Biochemist: Our target is a Streptomyces protein containing a TetR/AcrR family regulator C-terminal domain, and the binder is a 65-residue minibinder.

Target: MYKVTDLEADLVDFAHAWMAPMDQFGDHFSLVRQLRAEIGHIPQEFVDAWRASGPDRALKLVAARFRELADEGLLDAPDPERAAMHFLLLTGSEISDRTYGGVIPMPDEERDELIGSGVRAFLHGYLPRRESSGGA

Starting binder: MSKLFTKEEAFVLFFIFHGMSSEEIKKFFSEEGFSEELEDILERLGYSKEEIEVLDKLYDKLFKR

Computed backbone of the complex, before any changes:
């Protein structure tokens, strides 16, 4: 039977897999920071096209998995895209800030603690509030 | 058991989420030593080659000028 502890473990594994490229390829993310600094000078139509082709499409795929979790009663997430973005922010944003987008390395123990804390915070917000005896 | 993504899928999705080109993804994907081909991962995630070509063109305009 799939338990809340199995869900927590799967979310931790996903966050680790998601964050792994930042540790290895931080130079790439300096270009994203440069775009953010200049985005006010880029026509909105161009920004929108770029987002729709990559970032927004990828987020929709992550959100579809969170929608499946919600359909199974494992999450209370009526807006799965928002839940997916909250998850990614909670598990990755502090790591990104402390490493300057992957430029400065972070000890493994610190990364593990931040990911675990982010997953715990996510679950406090997104686990169904009613007690479930049927889920074991 | 896992209801989320494989390690390979999460890797690819992360780069796409950050708007990276398929050429850059392939370079770093090969450095990881994954046994699957990048194209197989993309197909499993539901990306067509046409969709990736559009992303690559926009990436070139934004990042390789």
């Amino acid at each position: 039977m799939y338990k809340v502890t199995d869900l927590e473990a799967d979310l931790v594994d996903f966050a680790h897999a998601w964050m792994a490229p930042m540790d290895q390829f931080g130079d790439h993310f300096s270009l994203v920071r440069q775009l953010r600094a200049e985005i006010g000078h880029i026509p909105q139509e161009f920004v929108d096209a770029w987002r729709a082709s990559g970032p927004d499409r990828a987020l929709k795929l992550v959100a579809a998995r969170f929608r499946e979790l919600a359909d199974e009663g494992l999450l209370d997430a009526p807006d799965p895209e928002r839940a997916a973005m909250h998850f990614l922010l909670l598990t990755g944003s502090e790591i990104s800030d402390r490493t300057y987008g992957g430029v400065i390395p972070m000890p493994d123990e610190e990364r593990d603690e931040l990911i675990g804390s982010g997953v715990r915070a996510f679950l406090h917000g997104y686990l169904p509030r009613r007690e479930s005896s049927g889920g074991a | 058991m896992s209801k989320l993504f494989t390690k390979e899928e999460a890797f690819v999705l992360f780069f796409i989420f950050h708007g990276m080109s398929s050429e850059e993804i392939k370079k770093f994907f090969s450095e990881e030593g994954f046994s699957e081909e990048l194209e197989d991962i993309l197909e499993r995630l539901g990306y067509s080659k046409e969709e990736i070509e559009v992303l690559d063109k926009l990436y070139d305009k934004l990042f390789k000028r």

What is the site like?

Structural biologist: It is mostly helical, with the target's aromatic Phe14, Trp18, Phe25, Phe29 and Trp50 alongside charged groups such as Arg57 and Arg65. Every structure and outcome here is a model's prediction, untested by experiment. Mutations are always in the binder, and the residues they touch belong to the target. Each variant is compared with the incumbent, the best design so far.

Biochemist: Take His18 to Gln with Leu58 to Phe. The histidine rests on Phe29, the leucine on Ala49 and Trp50. Which way would binding move?

Structural biologist: Upward, by prediction, so this becomes the incumbent. Gln18 keeps its contact, while Phe58 adds the target's Phe46. A larger ring plausibly suits that aromatic patch, though neither mutation is isolated.

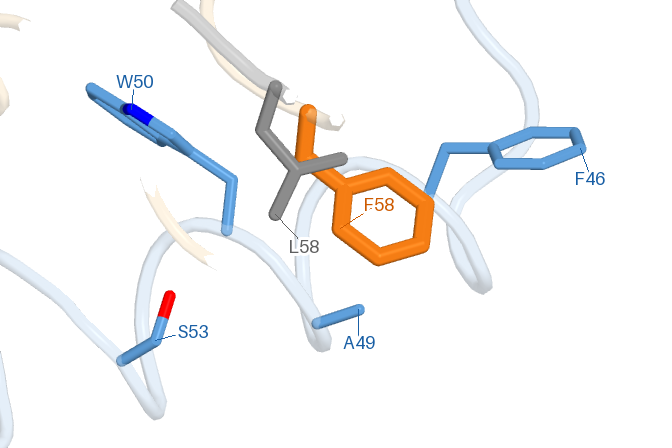
Leu58 to Phe near target Phe46, Ala49 and Trp50, with the old side chain gray, the new one orange and the target blue. Here and below, any dashes link polar atoms that lie close in one sampled model; some don't hold up in repeat predictions, and the text doesn't count them.

Biochemist: How does affinity change with Leu4 to Ile, Phe5 to Leu, Leu55 to Asp and Phe58 to Leu? The old residues cover the target's Phe14, Val62, Ser53 and Trp50, among others.

Structural biologist: Predicted affinity drops sharply. Leu5 misses Val62, Asp55 only grazes Ser53, and Leu58 keeps just Trp50. Thinner hydrophobic packing is the likely cost.

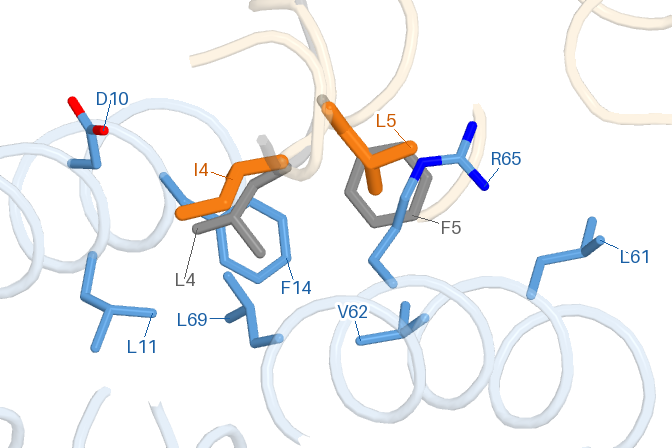
Leu4 to Ile and Phe5 to Leu near target Leu11, Phe14, Val62 and Arg65.

Biochemist: Tyr47 lies against Arg57 and Leu61 and hydrogen-bonds to the Ser53 backbone. Does Tyr47 to Asn retain, exceed or fall short of the incumbent's binding?

Structural biologist: It falls short in the model. Asn47 preserves the hydrogen bond but neither packing contact, suggesting that the ring's broad surface matters.

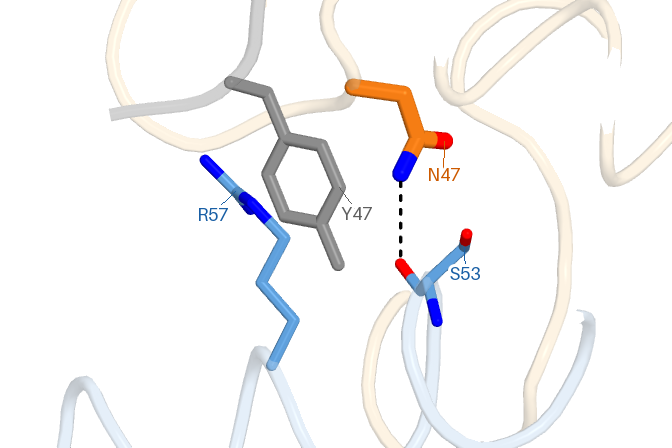
Tyr47 to Asn beside target Ser53 and Arg57, with the old binder laid onto the new pose.

Biochemist: Lys7 only brushes Ala17. Where would Lys7 to Asp move binding?

Structural biologist: Downward, the model says. Asp7 is equally marginal, but the binder's Lys3 loses its salt bridge to the target's Glu72, so the effect may be indirect.

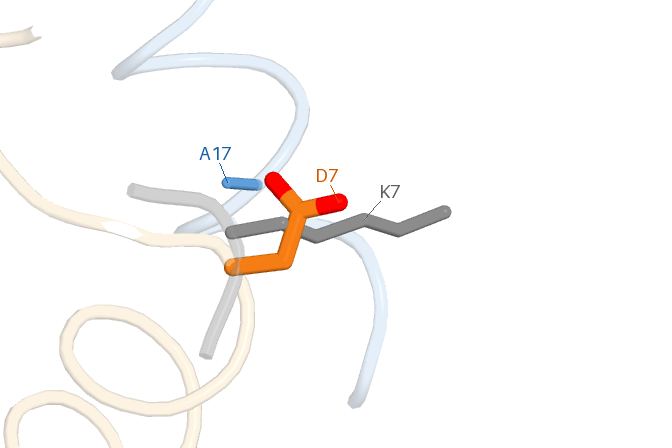
Lys7 to Asp beside target Ala17.

Biochemist: Phe11 sits on Pro21 and Phe25. What does Phe11 to Ala do to affinity?

Structural biologist: It raises predicted affinity, and we keep it. Ala11 hardly reaches the target, but the binder's Glu24 gains a hydrogen bond to His28, and its Phe28 meets Pro21. Removing bulk may let the second helix settle closer.

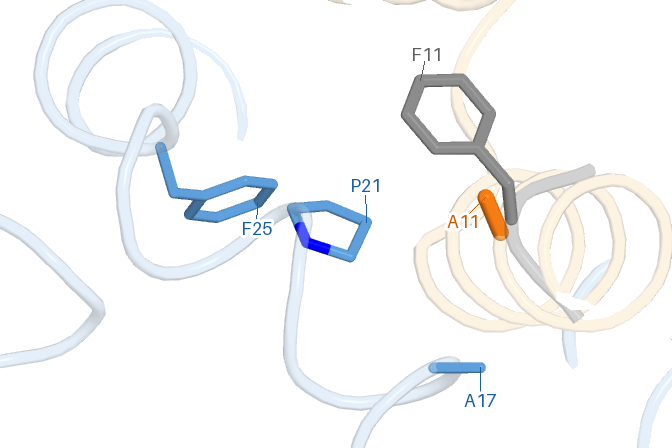
Phe11 to Ala near target Ala17, Pro21 and Phe25.

Biochemist: Consider Leu4 to Ala, Ala10 to Ile, Ile16 to Ala and Glu24 to Asp. The originals touch Leu11, Ala17, Ala58 and His28, respectively. How does this compare with the incumbent?

Structural biologist: Its predicted binding falls far short, with no reliable placement on the target. Lost packing or crowding could be responsible, but there are no trustworthy contacts to judge by.

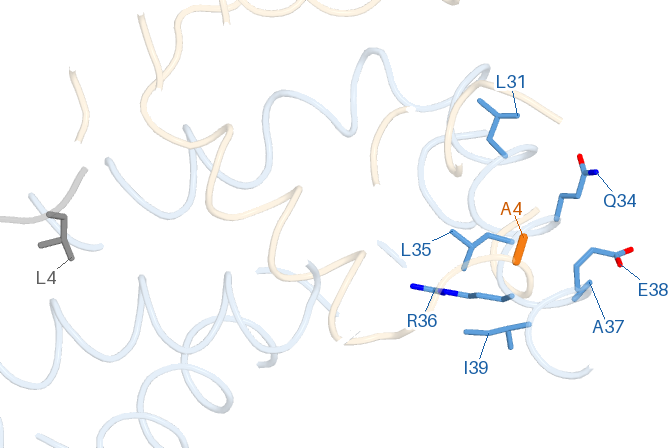
Leu4 to Ala, with the variant laid onto the earlier design's pose, near target Leu31, Leu35 and Arg36.

Biochemist: Ile16 lies over Gly54 and Ala58. Would Ile16 to Val shift binding?

Structural biologist: Predicted binding stays about level, so the incumbent stands. Valine reaches both residues, suggesting that isoleucine's extra carbon adds little.

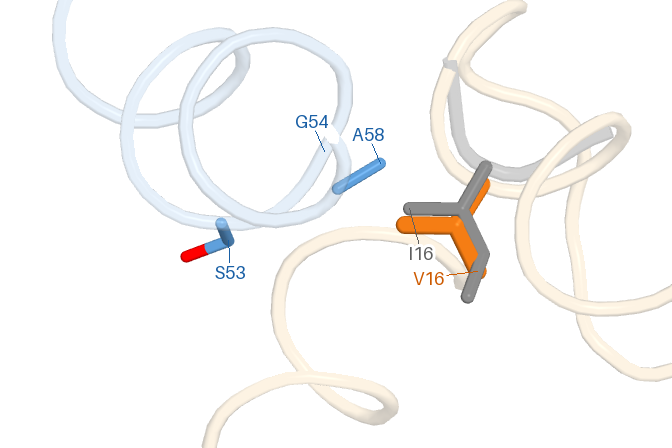
Ile16 to Val near target Ser53, Gly54 and Ala58.

Biochemist: The binder's Phe28 rests on Pro21. How does Phe28 to Tyr affect affinity?

Structural biologist: Computed affinity falls steeply. Tyr28 adds Gln24 and Phe25, while the binder's distant Lys3 and Leu4 each lose a contact. The local contacts don't explain the drop.

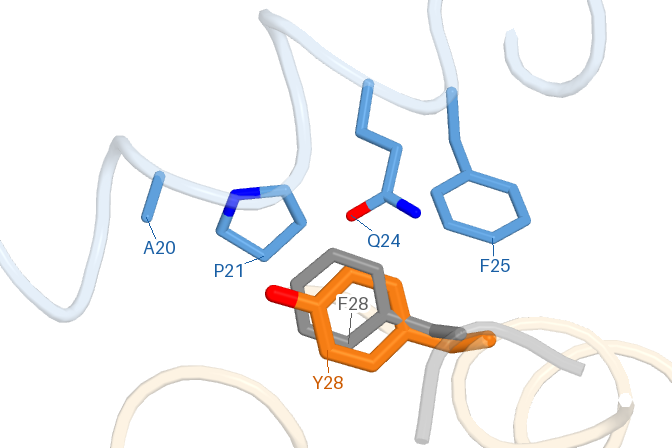
Phe28 to Tyr near target Pro21, Gln24 and Phe25.

Biochemist: What about Lys3 to Glu, Phe5 to Trp, Leu13 to Met and Ile16 to Thr? Lys3 pairs with Glu72, and the others touch Val62, Trp18 and Ala58, respectively. Is binding retained?

Structural biologist: It is predicted to fall short. Trp5 and Met13 keep their partners, but Glu3 loses the salt bridge and Thr16 makes only glancing contact. Reversing the charge near the target's Glu72 is one plausible cause.

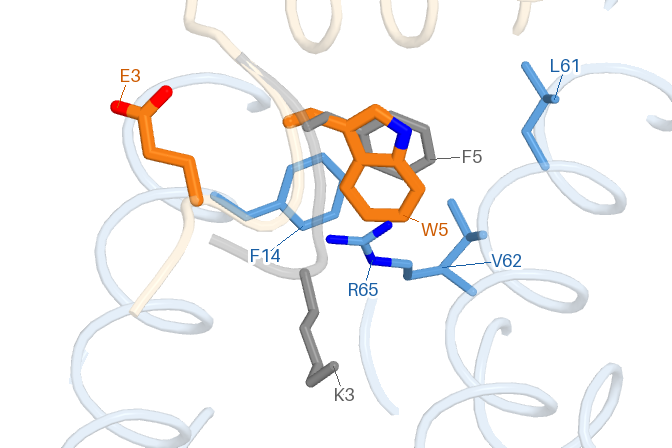
Lys3 to Glu and Phe5 to Trp near target Phe14, Val62 and Arg65, with the old binder laid onto the new pose.

Biochemist: Now Leu4 to Ile, Phe17 to Gly, Phe28 to Tyr and Lys57 to Glu. Leu4 touches Leu11 and Phe14, Phe17 touches Trp18 and Met85, Phe28 touches Pro21, and Lys57 has no consistent partner. Which way does binding go?

Structural biologist: Upward in the prediction, and all four carry forward. Ile4 reaches Leu69, Tyr28 again adds Gln24 and Phe25, and Gly17 scarcely touches anything. The backbone of binder Gln18 and Gly19 now hydrogen-bonds to Arg36, perhaps because losing the ring allows a closer approach. No mutation can take sole credit, and Tyr28's effect appears to depend on context.

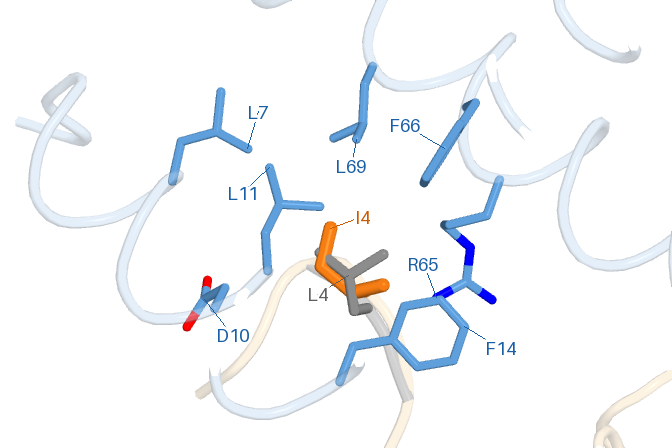
Leu4 to Ile near target Leu11, Phe14, Phe66 and Leu69.

Biochemist: Glu51 forms a salt bridge with the target's Arg57. How does Glu51 to Ile change affinity?

Structural biologist: It greatly lowers predicted affinity. Ile51 rests on Ser53 instead. A hydrocarbon cannot balance arginine's charge, which probably accounts for the loss.

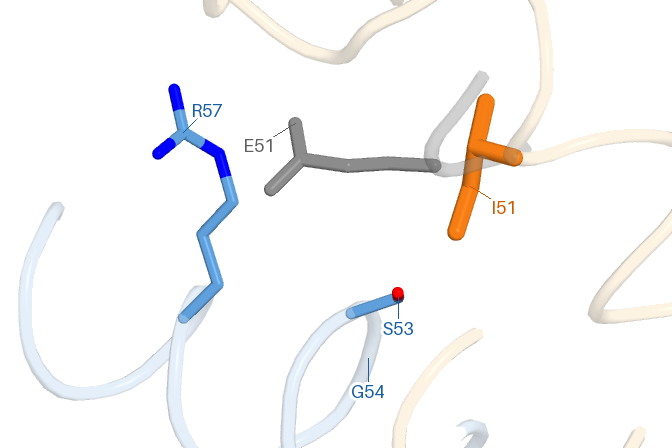
Glu51 to Ile near target Ser53, Gly54 and Arg57.

Biochemist: Take Lys3 to Asp, Ala10 to Ser, Glu31 to Asp and Leu45 to Gln. The originals meet Glu72, Ala17, Phe25 and, faintly, Leu61. Does this exceed, match or trail the incumbent?

Structural biologist: It trails far behind in predicted binding, and the model finds no convincing complex. Another acid at position 3 is a suspect, but the cause is unresolved.

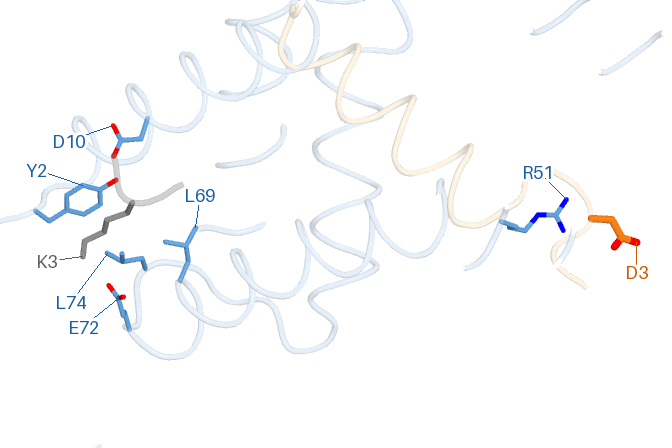
Lys3 to Asp, with the variant laid onto the earlier design's pose, near target Tyr2, Asp10 and Glu72.

Biochemist: Where would Lys7 to Glu, Phe14 to Leu, Ile16 to Val and Leu62 to Val move binding? Lys7 touches Ala17, the binder's Phe14 nestles among Trp18, Pro21, Met22 and Phe29, Ile16 covers Ala58, and Leu62 meets Leu35 and Arg36.

Structural biologist: Downward, as modelled. Leu14 misses Met22, Val62 shifts to Glu38 and Ile42, and the backbone bonds to Arg36 disappear. Smaller side chains at 14 and 62 may fit less snugly; Val16 alone made little difference earlier.

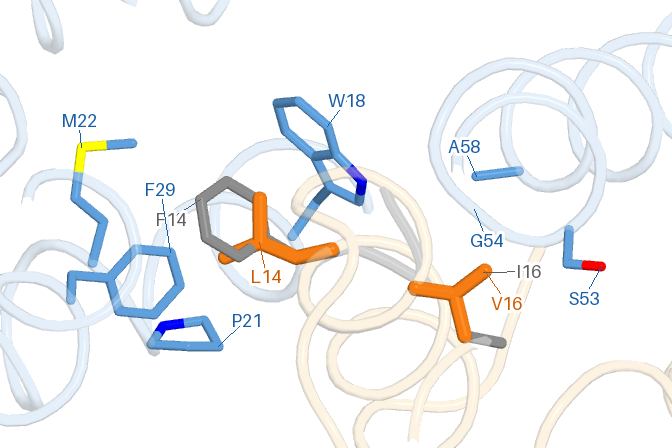
Phe14 to Leu and Ile16 to Val near target Trp18, Met22, Phe29 and Ala58.

Biochemist: Consider Ile4 to Glu, Tyr47 to Trp, Glu51 to Tyr and Phe58 to Leu. Ile4 touches Leu11, Tyr47 and Glu51 share Arg57, and Phe58 meets Ile42 and Trp50. What happens to affinity?

Structural biologist: Predicted affinity plunges, and no dependable pose emerges. Putting charge in a hydrophobic patch and removing Arg57's acidic partner could both contribute.

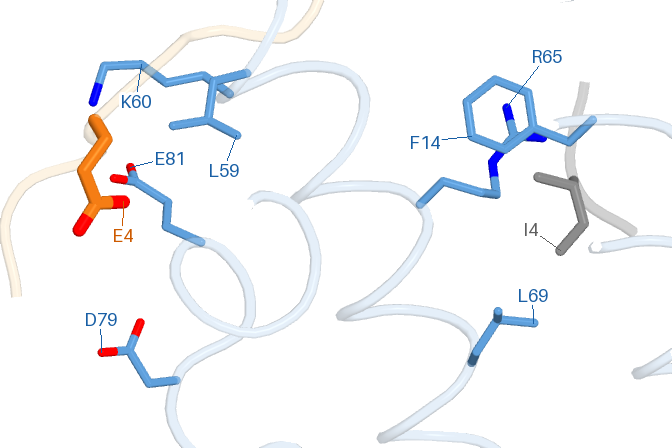
Ile4 to Glu, with the variant laid onto the earlier design's pose, near target Phe14, Arg65 and Leu69.

Biochemist: Glu24 hydrogen-bonds to His28, and Glu51 pairs with Arg57. How does Glu24 to Leu with Glu51 to Ile compare with the incumbent?

Structural biologist: It falls well short in predicted binding. Both partners are still touched, but the polar bonds are gone. Ile51 alone was already costly, so Leu24's share is unclear.

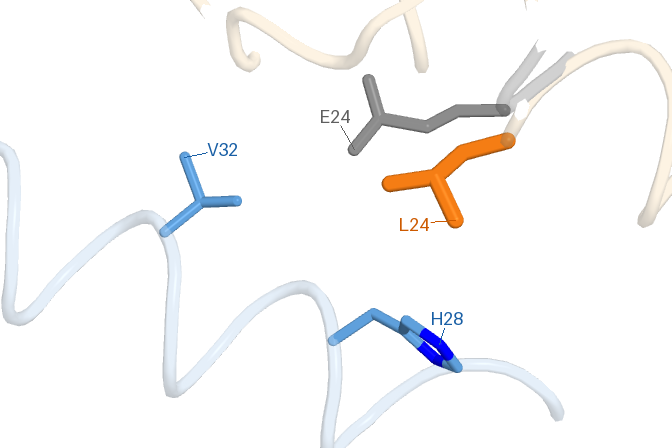
Glu24 to Leu near target His28 and Val32.

Biochemist: And which direction for Glu51 to Ile with Leu62 to Val, replacing the partners of Arg57 and of Leu35 and Arg36?

Structural biologist: Downward by prediction. The salt bridge is again missing, and Val62 keeps Leu35 but trades Arg36 for Glu38 and Ile42. The contacts don't explain why the loss is milder than with Ile51 alone.

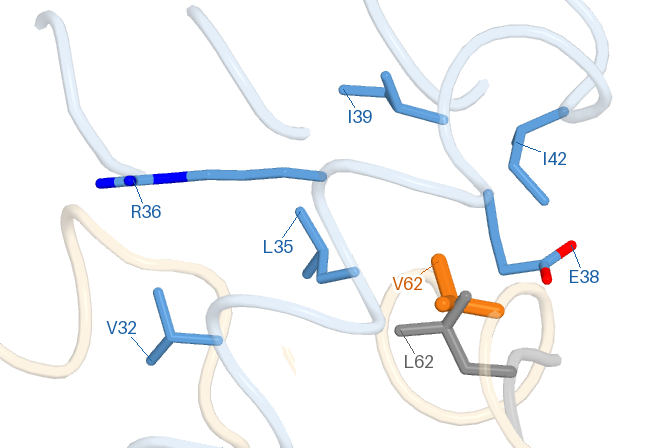
Leu62 to Val near target Leu35, Arg36, Glu38 and Ile42.

Biochemist: How do Lys7 to Met, Ile16 to Val, Tyr28 to His and Phe58 to Ala change affinity? The old residues touch Ala17, Ala58, Phe25 and Trp50, respectively.

Structural biologist: They lower predicted affinity substantially. Binder His28 hydrogen-bonds to Gln24 but leaves Pro21 and Phe25, and binder Ala58 loses Ile42. Shrinking both aromatic residues probably sacrifices too much packing.

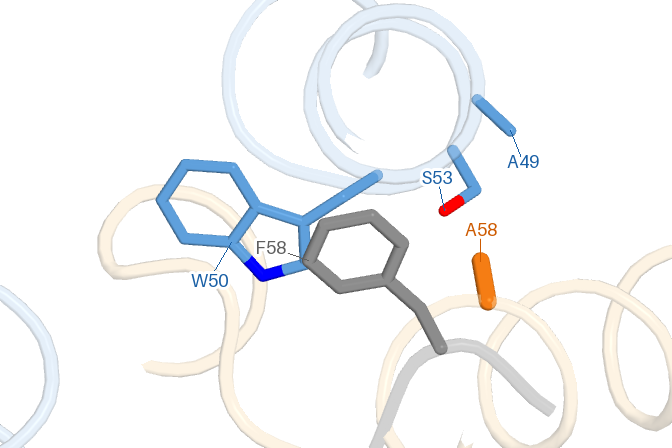
Phe58 to Ala near target Ala49, Trp50 and Ser53, with the old binder laid onto the new pose.

Biochemist: Which design is best overall?

Structural biologist: The incumbent carrying Ile4, Ala11, Gly17, Gln18, Tyr28, Glu57 and Phe58. It is predicted to bind far better than the start, with a confidently modelled interface.

Final binder: MSKIFTKEEAAVLFFIGQGMSSEEIKKYFSEEGFSEELEDILERLGYSKEEIEVLDEFYDKLFKR

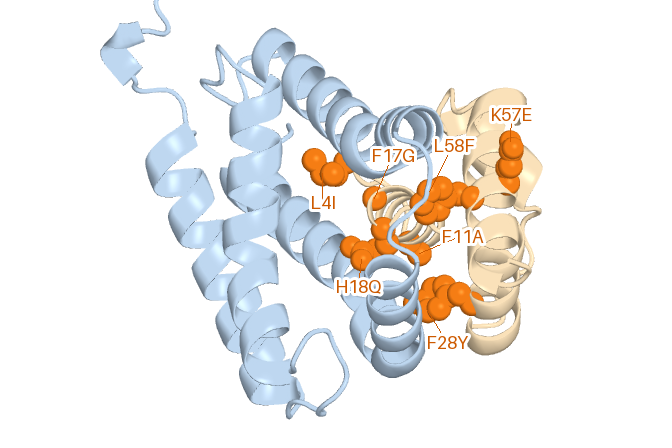
The whole final complex, with the target pale blue, the binder pale orange and side chains that differ from the start as orange spheres.

Biochemist: So what does this target want from a binder?

Structural biologist: The predictions favor hydrophobic packing supported by specific charge pairs. The best design places Ile4 and Phe5 against the target's Phe14, its own Phe14 among Trp18, Met22 and Phe29, and Phe58 and Leu62 toward Trp50 and Leu35. Those assignments rest on combined mutations. Single mutations give firmer support to Glu51 and Tyr47, an acid and an aromatic ring sharing the target's Arg57. Binder Lys3 opposite Glu72 also looks worth keeping.

Small residues are favored at binder position 11 and, less certainly, 17. Position 16 accepts isoleucine or valine, while tyrosine at 28 depends on its context. The predictions argue against acids at 3 or 7, losing the charge at 51, and trimming the large side chains at 47 and 58.